Designing a minibinder for a Chloroflexota histidine phosphatase family protein

A tryptophan sits among arginines, hydrophobic side chains and a strand edge at this site on the target, a histidine phosphatase family protein from Chloroflexota. All structures and binding effects here are computed, not measured.

Target sequence: MKHLIVVRHSVSQQEPGKSSHEWGLTDEGRARLTLLAEQVEKYKLTHIYAGPEPKMELTGQGLAAALGVACTTDNHLHETRRDTAPYFEDVDQFREAIKAAIDEPHALLYGEETFDDAYERVDTRIAELASIHEGQSFGVVTGGTVIALFVNRKAGLDTYKVWRSLRMPCYAVFTLPDLAFVELVTAPFKR

Starting binder, 65 residues: MPDPRDDFEDREEYFAENDDGLLYAVRLSSGRIVTFTPDTVEEVARDLTDDELEEFLEAVREKFR

A model of the two together, with the target as the first chain:
């Protein structure tokens, strides 16, 4: 059986005075990612694709190095597009905006793509990558909202409950080529 | 005050609740998906068939040791 591992990026921090390619995962982010890598080693991944956001690339590169495989950046694996999202005064307002978009995934309520479109973008790209890697297991690194949408559509778990439960990093597992849900681990560093 | 361009997706972990209501979700070979934490294992187990229970307890052993 072959598997897709879908990973939420780890904890990283920008460092003033260094260029962006020199920013790395925090000591905590690296420790957590090491624990995740140990847990997914059994799936025998042959490649990692990372979304284009800096934290996704850093996580994908760290995971790939820990597993001894290559990492490729993929421009379709970004989080829900949110450049036009309103300013939020606090995290509760952010959570309410996400919940509203989850509840109306066909409506443009958050940023510049609907949650239905975000799911379809990632689902379509994963299917293409699965065809490229026929008979092989691989991983993708993306954002928490995309993961919650994907888990909801593939497993029927409540989107908002999943979204609130995900930690950085975390992972979900699906079979290939059928994308049947296997498991979700929301906090691999809490074992 | 947060910077307007602050990525709240990156801050959510800092504000995450410490409620461990969902640590794991696992699909059993029956097709049932179970969600659990260390504290809910006995409650989840009571709702399973005998074949599901054997598989679930193995998953618990793997996750918690």
């Amino acid at each position: 059986m072959k598997h897709l591992i879908v990973v939420r990026h780890s904890v990283s921090q920008q460092e003033p005075g260094k260029s962006s390619h020199e920013w790395g995962l925090t000591d905590e982010g690296r420790a957590r990612l090491t624990l995740l890598a140990e847990q997914v080693e059994k799936y025998k991944l042959t490649h990692i694709y990372a979304g284009p956001e800096p934290k996704m690339e850093l996580t994908g590169q760290g995971l790939a190095a820990a597993l001894g495989v290559a990492c490729t950046t993929d421009n379709h694996l970004h989080e829900t597009r949110r450049d036009t999202a309103p300013y939020f005064e606090d995290v509760d307002q952010f959570r309410e905006a996400i919940k509203a978009a989850i509840d109306e995934p066909h409506a443009l309520l958050y940023g510049e793509e609907t949650f239905d479109d975000a799911y379809e973008r990632v689902d379509t790209r994963i299917a293409e990558l699965a065809s490229i890697h026929e008979g092989q297991s691989f991983g993708v690194v993306t954002g928490g909202t995309v993961i919650a949408l994907f888990v909801n559509r593939k497993a029927g778990l409540d989107t908002y409950k999943v979204w609130r439960s995900l930690r950085m990093p975390c992972y979900a597992v699906f079979t290939l080529p059928d994308l049947a849900f296997v498991e979700l681990v929301t906090a691999p560093f809490k074992r | 005050m947060p910077d307007p361009r602050d990525d709240f997706e990156d801050r959510e972990e800092y504000f995450a609740e410490n409620d461990d209501g969902l640590l794991y979700a696992v699909r059993l070979s029956s097709g049932r998906i179970v969600t659990f934490t260390p504290d809910t294992v006995e409650e989840v187990a009571r709702d399973l068939t005998d074949d599901e229970l054997e598989e679930f307890l193995e998953a618990v052993r793997e996750k918690f040791r």

Each variant mutates the template, meaning the best binder so far. Mutations come in groups, so their individual effects can only be inferred.

Q: What do Met1Phe, Asp10Glu, Glu62Ile and Lys63Leu do? Met1 grazes the target, while the other three form salt bridges with target Lys55, Lys42 and Glu183, respectively.

A: They are predicted to impair binding. Glu10 keeps its bridge and adds target Arg82, and Leu63 meets target Val185, but losing both third-helix bridges may outweigh these gains.

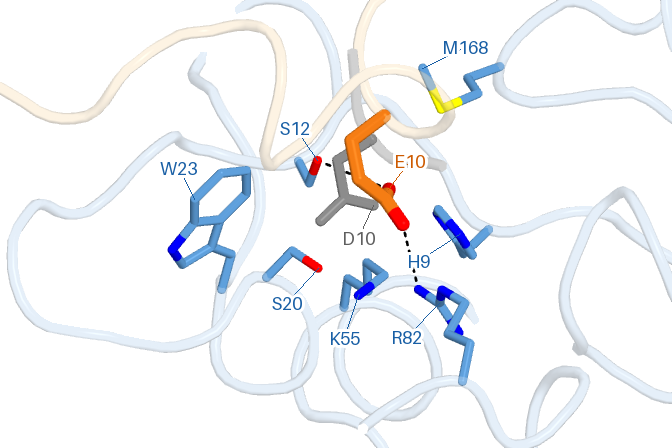
Asp10Glu near target Lys55 and Arg82, with the old side chain gray, the new orange and target residues blue. Only one of the repeated predictions is pictured each time, with dashes for its possible hydrogen bonds; the text counts only contacts that most of the models share.

Q: What about Phe8Tyr, Glu12Val and Asp47Gly? In the first helix, Phe8 rests against target Phe88, Asp90, Val91 and Phe94, and Glu12 makes little contact. Asp47 makes no lasting contact.

A: Predicted binding is greatly impaired. Tyr8 hydrogen-bonds to target Phe88's backbone and Val12 meets target Val91 and Phe94. However, the binder shifts and loses backbone bonds to target Thr186, a possible cause.

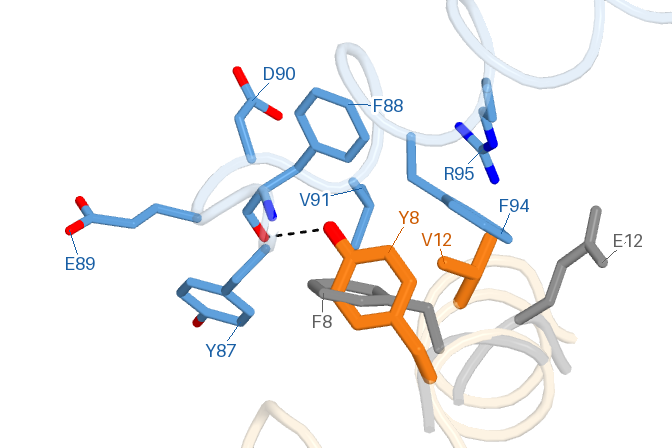
Phe8Tyr and Glu12Val near target Phe88, Val91 and Phe94.

Q: How do Glu12Asn, Glu17Tyr and Asp19Val fare? All three acids, in or just after the first helix, only brush the target.

A: They are expected to impair binding sharply. The replacements reach target Phe94, Met168 and Arg164, respectively, but the binder moves, and Phe8's lost packing against target Asp90 and Val91 may matter more.

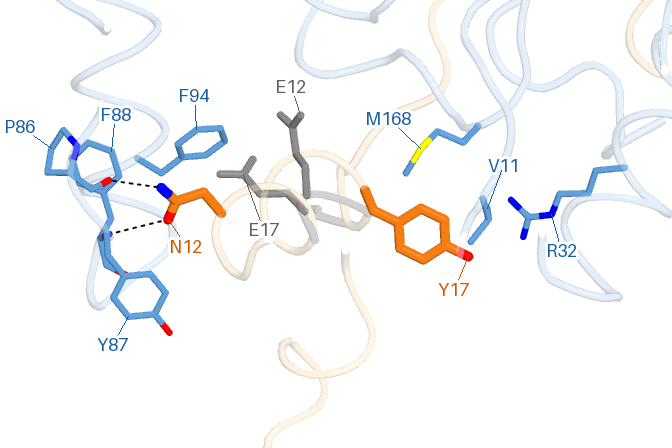
Glu12Asn and Glu17Tyr near target Val11, Phe94 and Met168, with the old binder overlaid on the new pose.

Q: What follows from Arg5Phe, Glu13Ser, Ala16Asp and Leu22Tyr? Arg5 and Ala16 make little or no contact, Glu13 pairs with target Arg32, and loop residue Leu22 touches target Lys161 and Thr186.

A: This variant is predicted to improve binding and becomes the template. Phe5 nestles against target residues including Phe88 and Phe94. Tyr22 adds packing with target Leu184 and Thr186 and a backbone bond to Ser165. Ser13 and Asp16 hardly engage, so the surface buried by the two rings is the likelier explanation. Binder Glu9 also gains contact with target Trp163.

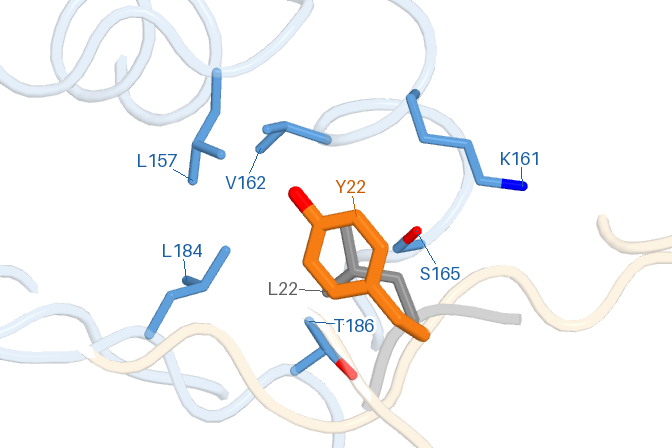
Leu22Tyr near target Lys161, Leu184 and Thr186.

Q: What happens with Asp3Glu, Ile33Leu and Glu62Leu? Asp3 is peripheral, second-strand Ile33 lies against target Ala155, Leu157 and Phe181, and Glu62 pairs with target Lys42.

A: Modelled binding is strongly impaired. Leu33 misses target Ala155, Leu62 cannot form the bridge, and binder Tyr22 loses some packing. Both shape and charge may contribute.

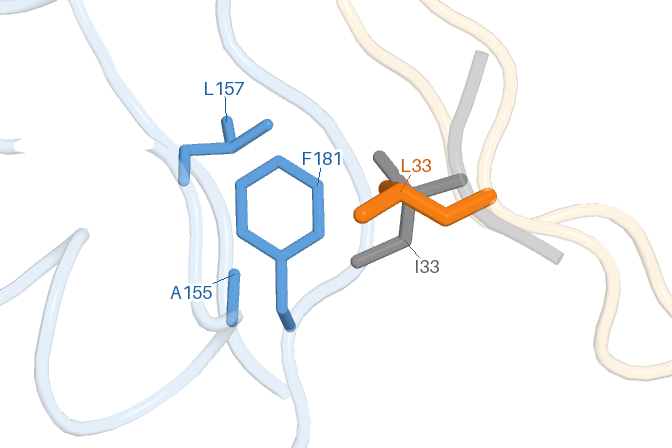
Ile33Leu near target Ala155, Leu157 and Phe181.

Q: And Glu9Trp, Asp19Arg and Val26His? First-helix Glu9 bridges to target Arg82 and hydrogen-bonds to Thr145 and Trp163. Asp19 pairs with target Arg164, while Val26 skims the target's strand.

A: The set is predicted to impair binding. In a shifted pose, Trp9 only grazes target Phe94, Arg19 has no partner and His26 stays marginal. A bulky ring probably cannot replace a carboxylate in that polar network.

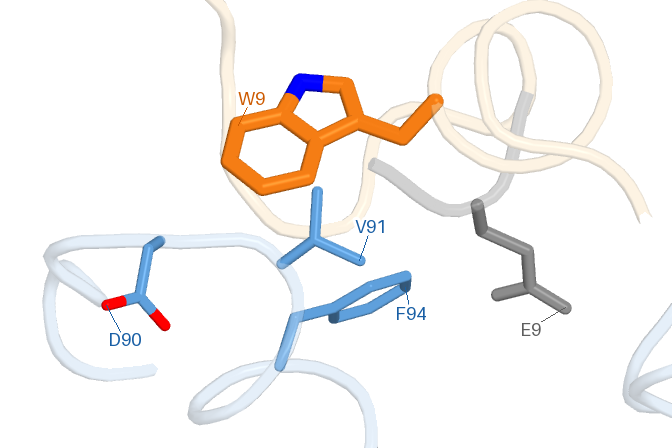
Glu9Trp near target Val91 and Phe94, with the old binder overlaid on the new pose.

Q: What comes of Glu9Ile, Tyr14Phe and Phe15His? Glu9 holds its polar network, Tyr14 contacts target Val91 and Arg95, and Phe15 leans on target Arg167.

A: Computed binding is impaired. The binder moves and all three positions largely disengage. Isoleucine offers neither charge nor side-chain hydrogen bonds, again suggesting that Glu9's chemistry matters.

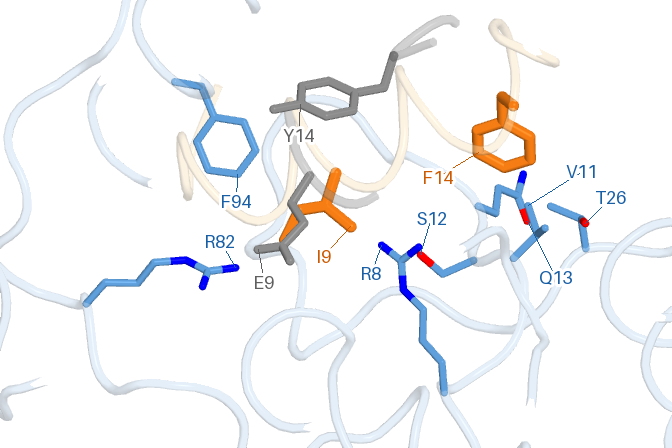
Glu9Ile and Tyr14Phe near target Val11, Arg82 and Phe94.

Q: How about Glu12Gln, Ala25Gly and Arg27Asp? Glu12 now pairs with target Arg32. First-strand Ala25 and Arg27 touch target Phe181 and bond to the backbone of target Leu184 and Val182.

A: These are predicted to impair binding severely. The pose changes and Gln12 trades its bridge for target Val91, Arg95 and Trp163. The strand bonds survive, but Gly25 loses its packing, and its flexibility may loosen the strand.

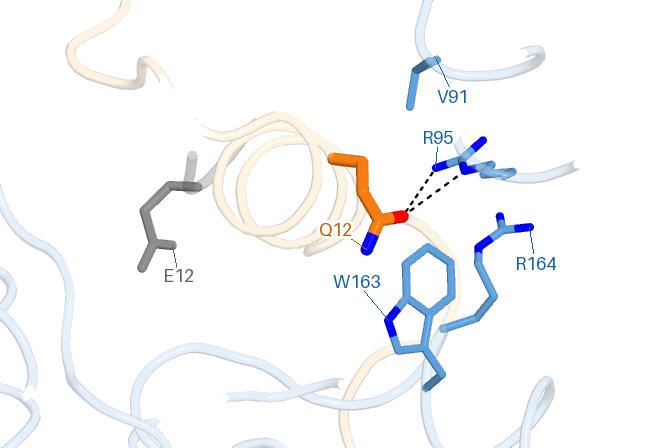
Glu12Gln near target Val91, Arg95 and Trp163, with the old binder overlaid on the new pose.

Q: What is the effect of Asp6Ser, Arg11Gln and Glu62Arg? Loop residue Asp6 pairs with target Lys55, Glu62 with target Lys42, and Arg11 brushes target Met168.

A: Binding is predicted to be greatly impaired. Gln11 remains marginal, both bridges vanish, and Arg62 puts a positive charge beside target Lys42, probably repelling it. Binder Glu9 also loses part of its network.

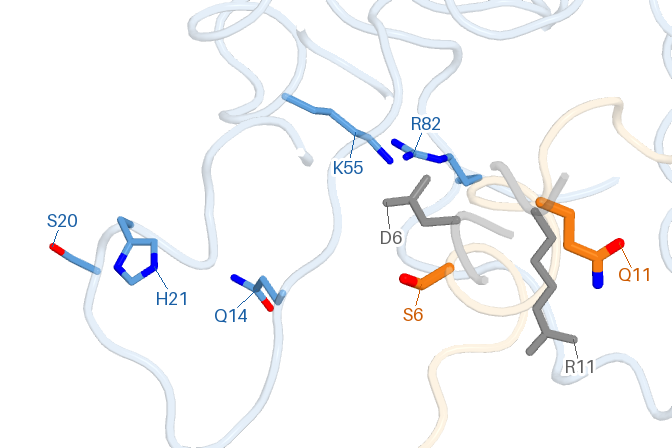
Asp6Ser and Arg11Gln with target Lys55 and Arg82.

Q: What do Leu23Met, Glu62Met and Arg65Lys bring? Leu23's backbone bonds to target Thr186, Glu62 bridges to target Lys42, and Arg65 sits near the like-charged target Arg191.

A: They impair predicted binding. Lys65 scarcely meets target Arg191, but Met23 loses one backbone bond and Met62 has no partner, which plausibly outweighs any eased repulsion.

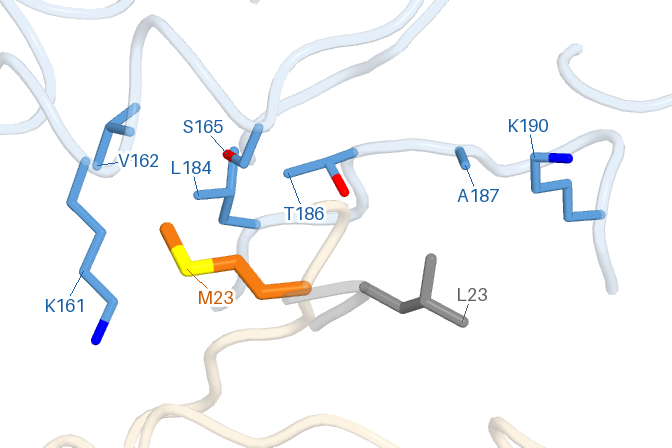
Leu23Met near target Lys161 and Thr186.

Q: How does the template take Asp6Phe, Tyr22Asn and Glu62Tyr? The acids pair with target Lys55 and Lys42, and Tyr22 lies against target Lys161, Leu184 and Thr186.

A: Expected binding is heavily impaired. The binder shifts, with Phe6 meeting target Gln14, Asn22 target Ser165, Arg167 and Ala187, and Tyr62 target Glu183. These contacts apparently cannot replace two bridges and the Tyr22 ring.

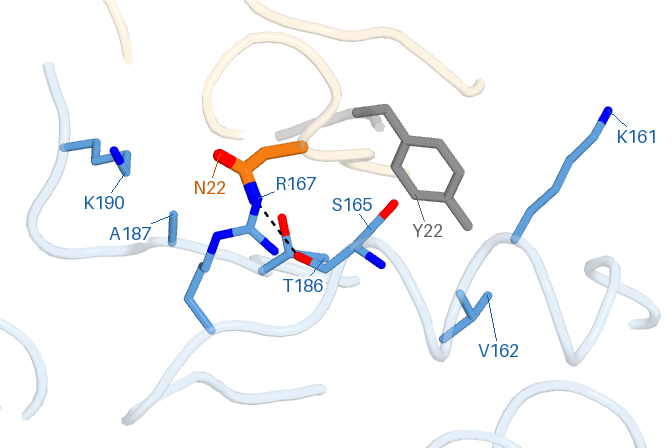
Tyr22Asn near target Ser165, Arg167 and Ala187.

Q: What about Arg11Leu, Phe15Ile, Tyr24Phe and Arg65Glu? Arg11 grazes target Met168, Phe15 rests on target Arg167, Tyr24 on target Val185, and Arg65 is near target Arg191.

A: The combination is predicted to impair binding greatly. Leu11 reaches target Phe94 and Phe24 keeps its packing, while Ile15 and Glu65 hardly engage. The altered pose strips several contacts from binder Glu9, a possible cause.

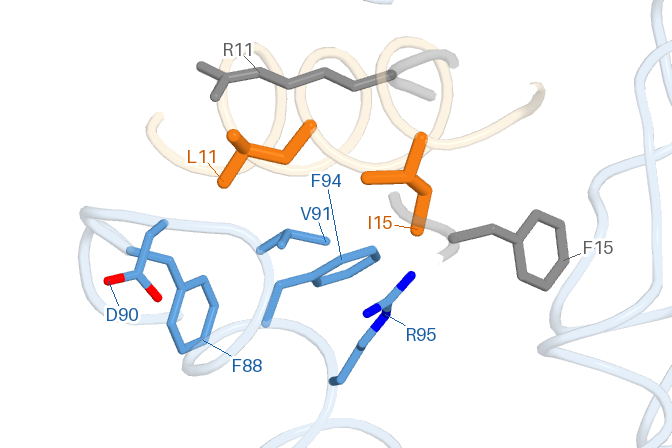
Phe15Ile and Arg11Leu near target Phe94 and Arg95, with the old binder overlaid on the new pose.

Q: And Asp6Asn, Glu12Pro, Gly21Tyr and Ile33Pro? The acids bridge to target Lys55 and Arg32, Gly21 makes slight contact, and Ile33 covers target Ala155, Leu157 and Phe181.

A: Together they sharply impair modelled binding. Pro12 meets target Val11 and Tyr21 target Arg164, but both bridges go and Pro33 keeps only target Leu157. Proline lacks a backbone hydrogen-bond donor and may also strain the helix and strand.

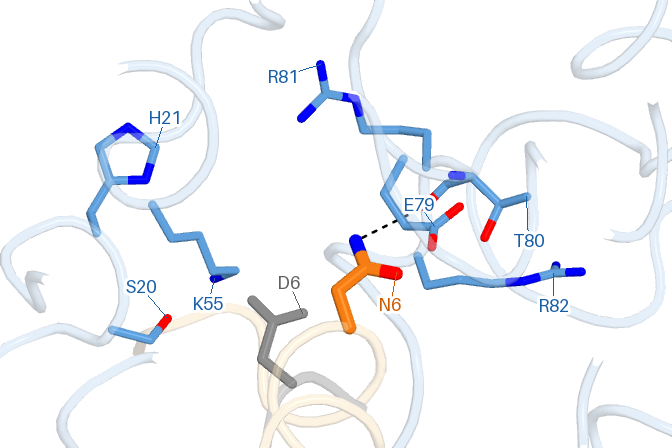
Asp6Asn near target Lys55 and Arg82.

Q: What happens with Tyr22Trp, Leu23Val and Ala25Gln? Tyr22 and Leu23 bond to target Thr186, while Ala25 touches target Phe181 and bonds to Leu184.

A: The variant is predicted to impair binding severely. No reliable pose emerges, so contacts cannot explain the result.

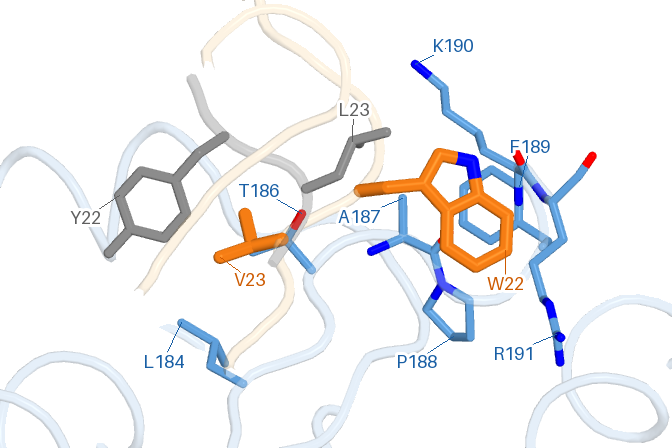
Tyr22Trp and Leu23Val overlaid on the earlier pose, near target Leu184 and Thr186.

Q: How do Glu12Val, Glu17Asp and Phe36Tyr fare? Glu12 pairs with target Arg32, and the other two have no lasting target contact.

A: They are predicted to improve binding, and all three enter the template. Val12 settles against target Val91 and Phe94, while Asp17 and Tyr36 stay unengaged. The binder shifts, adding a backbone bond from Pro4 to target Gln14 and a bridge from Asp7 to target Lys55. Valine plausibly suits this hydrophobic patch, but it made the same contacts in the unfavorable variant containing Phe8Tyr, so any benefit seems to depend on context.

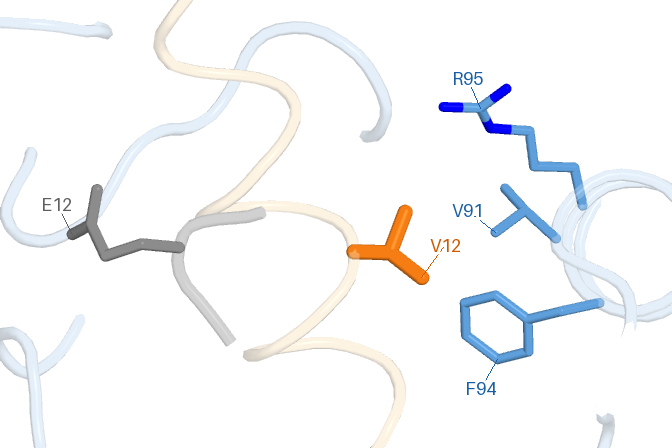
Glu12Val near target Val91 and Phe94, with the old binder overlaid on the new pose.

Q: What follows from Asp7Asn, Glu9Asp, Asp16Tyr and Asp19Gly? Asp7 bridges to target Lys55 and Arg82, Glu9 holds its network, Asp16 pairs with target Arg95, and Asp19 is now free.

A: Predicted binding is strongly impaired. The pose moves, and Asn7 and Tyr16 lose the bridges. Asp9 retains target Arg82 but misses Thr145 and Trp163, probably because it is one carbon shorter.

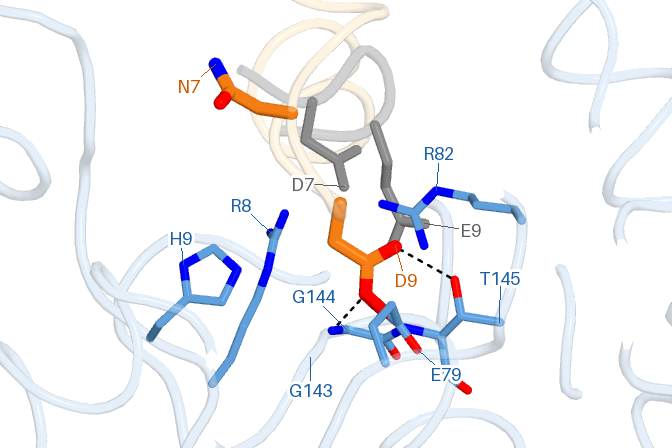
Glu9Asp and Asp7Asn with target Glu79, Arg82 and Thr145.

The best design overall carries Arg5Phe, Glu12Val, Glu13Ser, Ala16Asp, Glu17Asp, Leu22Tyr and Phe36Tyr, and its interface is confidently predicted.

Final sequence: MPDPFDDFEDRVSYFDDNDDGYLYAVRLSSGRIVTYTPDTVEEVARDLTDDELEEFLEAVREKFR

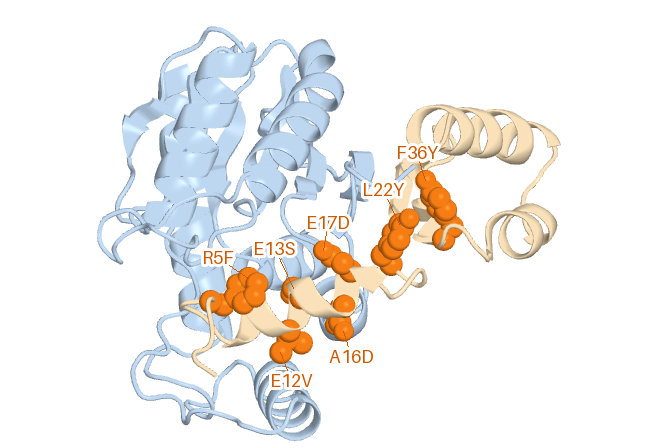
The final complex, with the target pale blue, the binder pale orange and side chains that differ from the start as orange spheres.

The predictions favor acids facing the target's basic residues: Asp6, Asp7 and Asp10 around target Lys55, Asp16 at target Arg95, and Glu62 at target Lys42. Binder position 9 appears to need glutamate's charge and reach to join target Arg82, Thr145 and Trp163.

They also favor hydrophobic Phe8 and Val12 over target Phe88, Val91 and Phe94, and aromatic rings at binder positions 5 and 22, which end up against target Val11 and target Ala187 and Lys190, respectively. Binder Ala25 and Arg27 pair with the target's strand and, with Ile33, cover target Phe181. Although no mutation is tested alone, the predictions argue against removing those paired acids, placing a positive charge at binder position 62, or putting proline or glycine into the contacting helix and strands.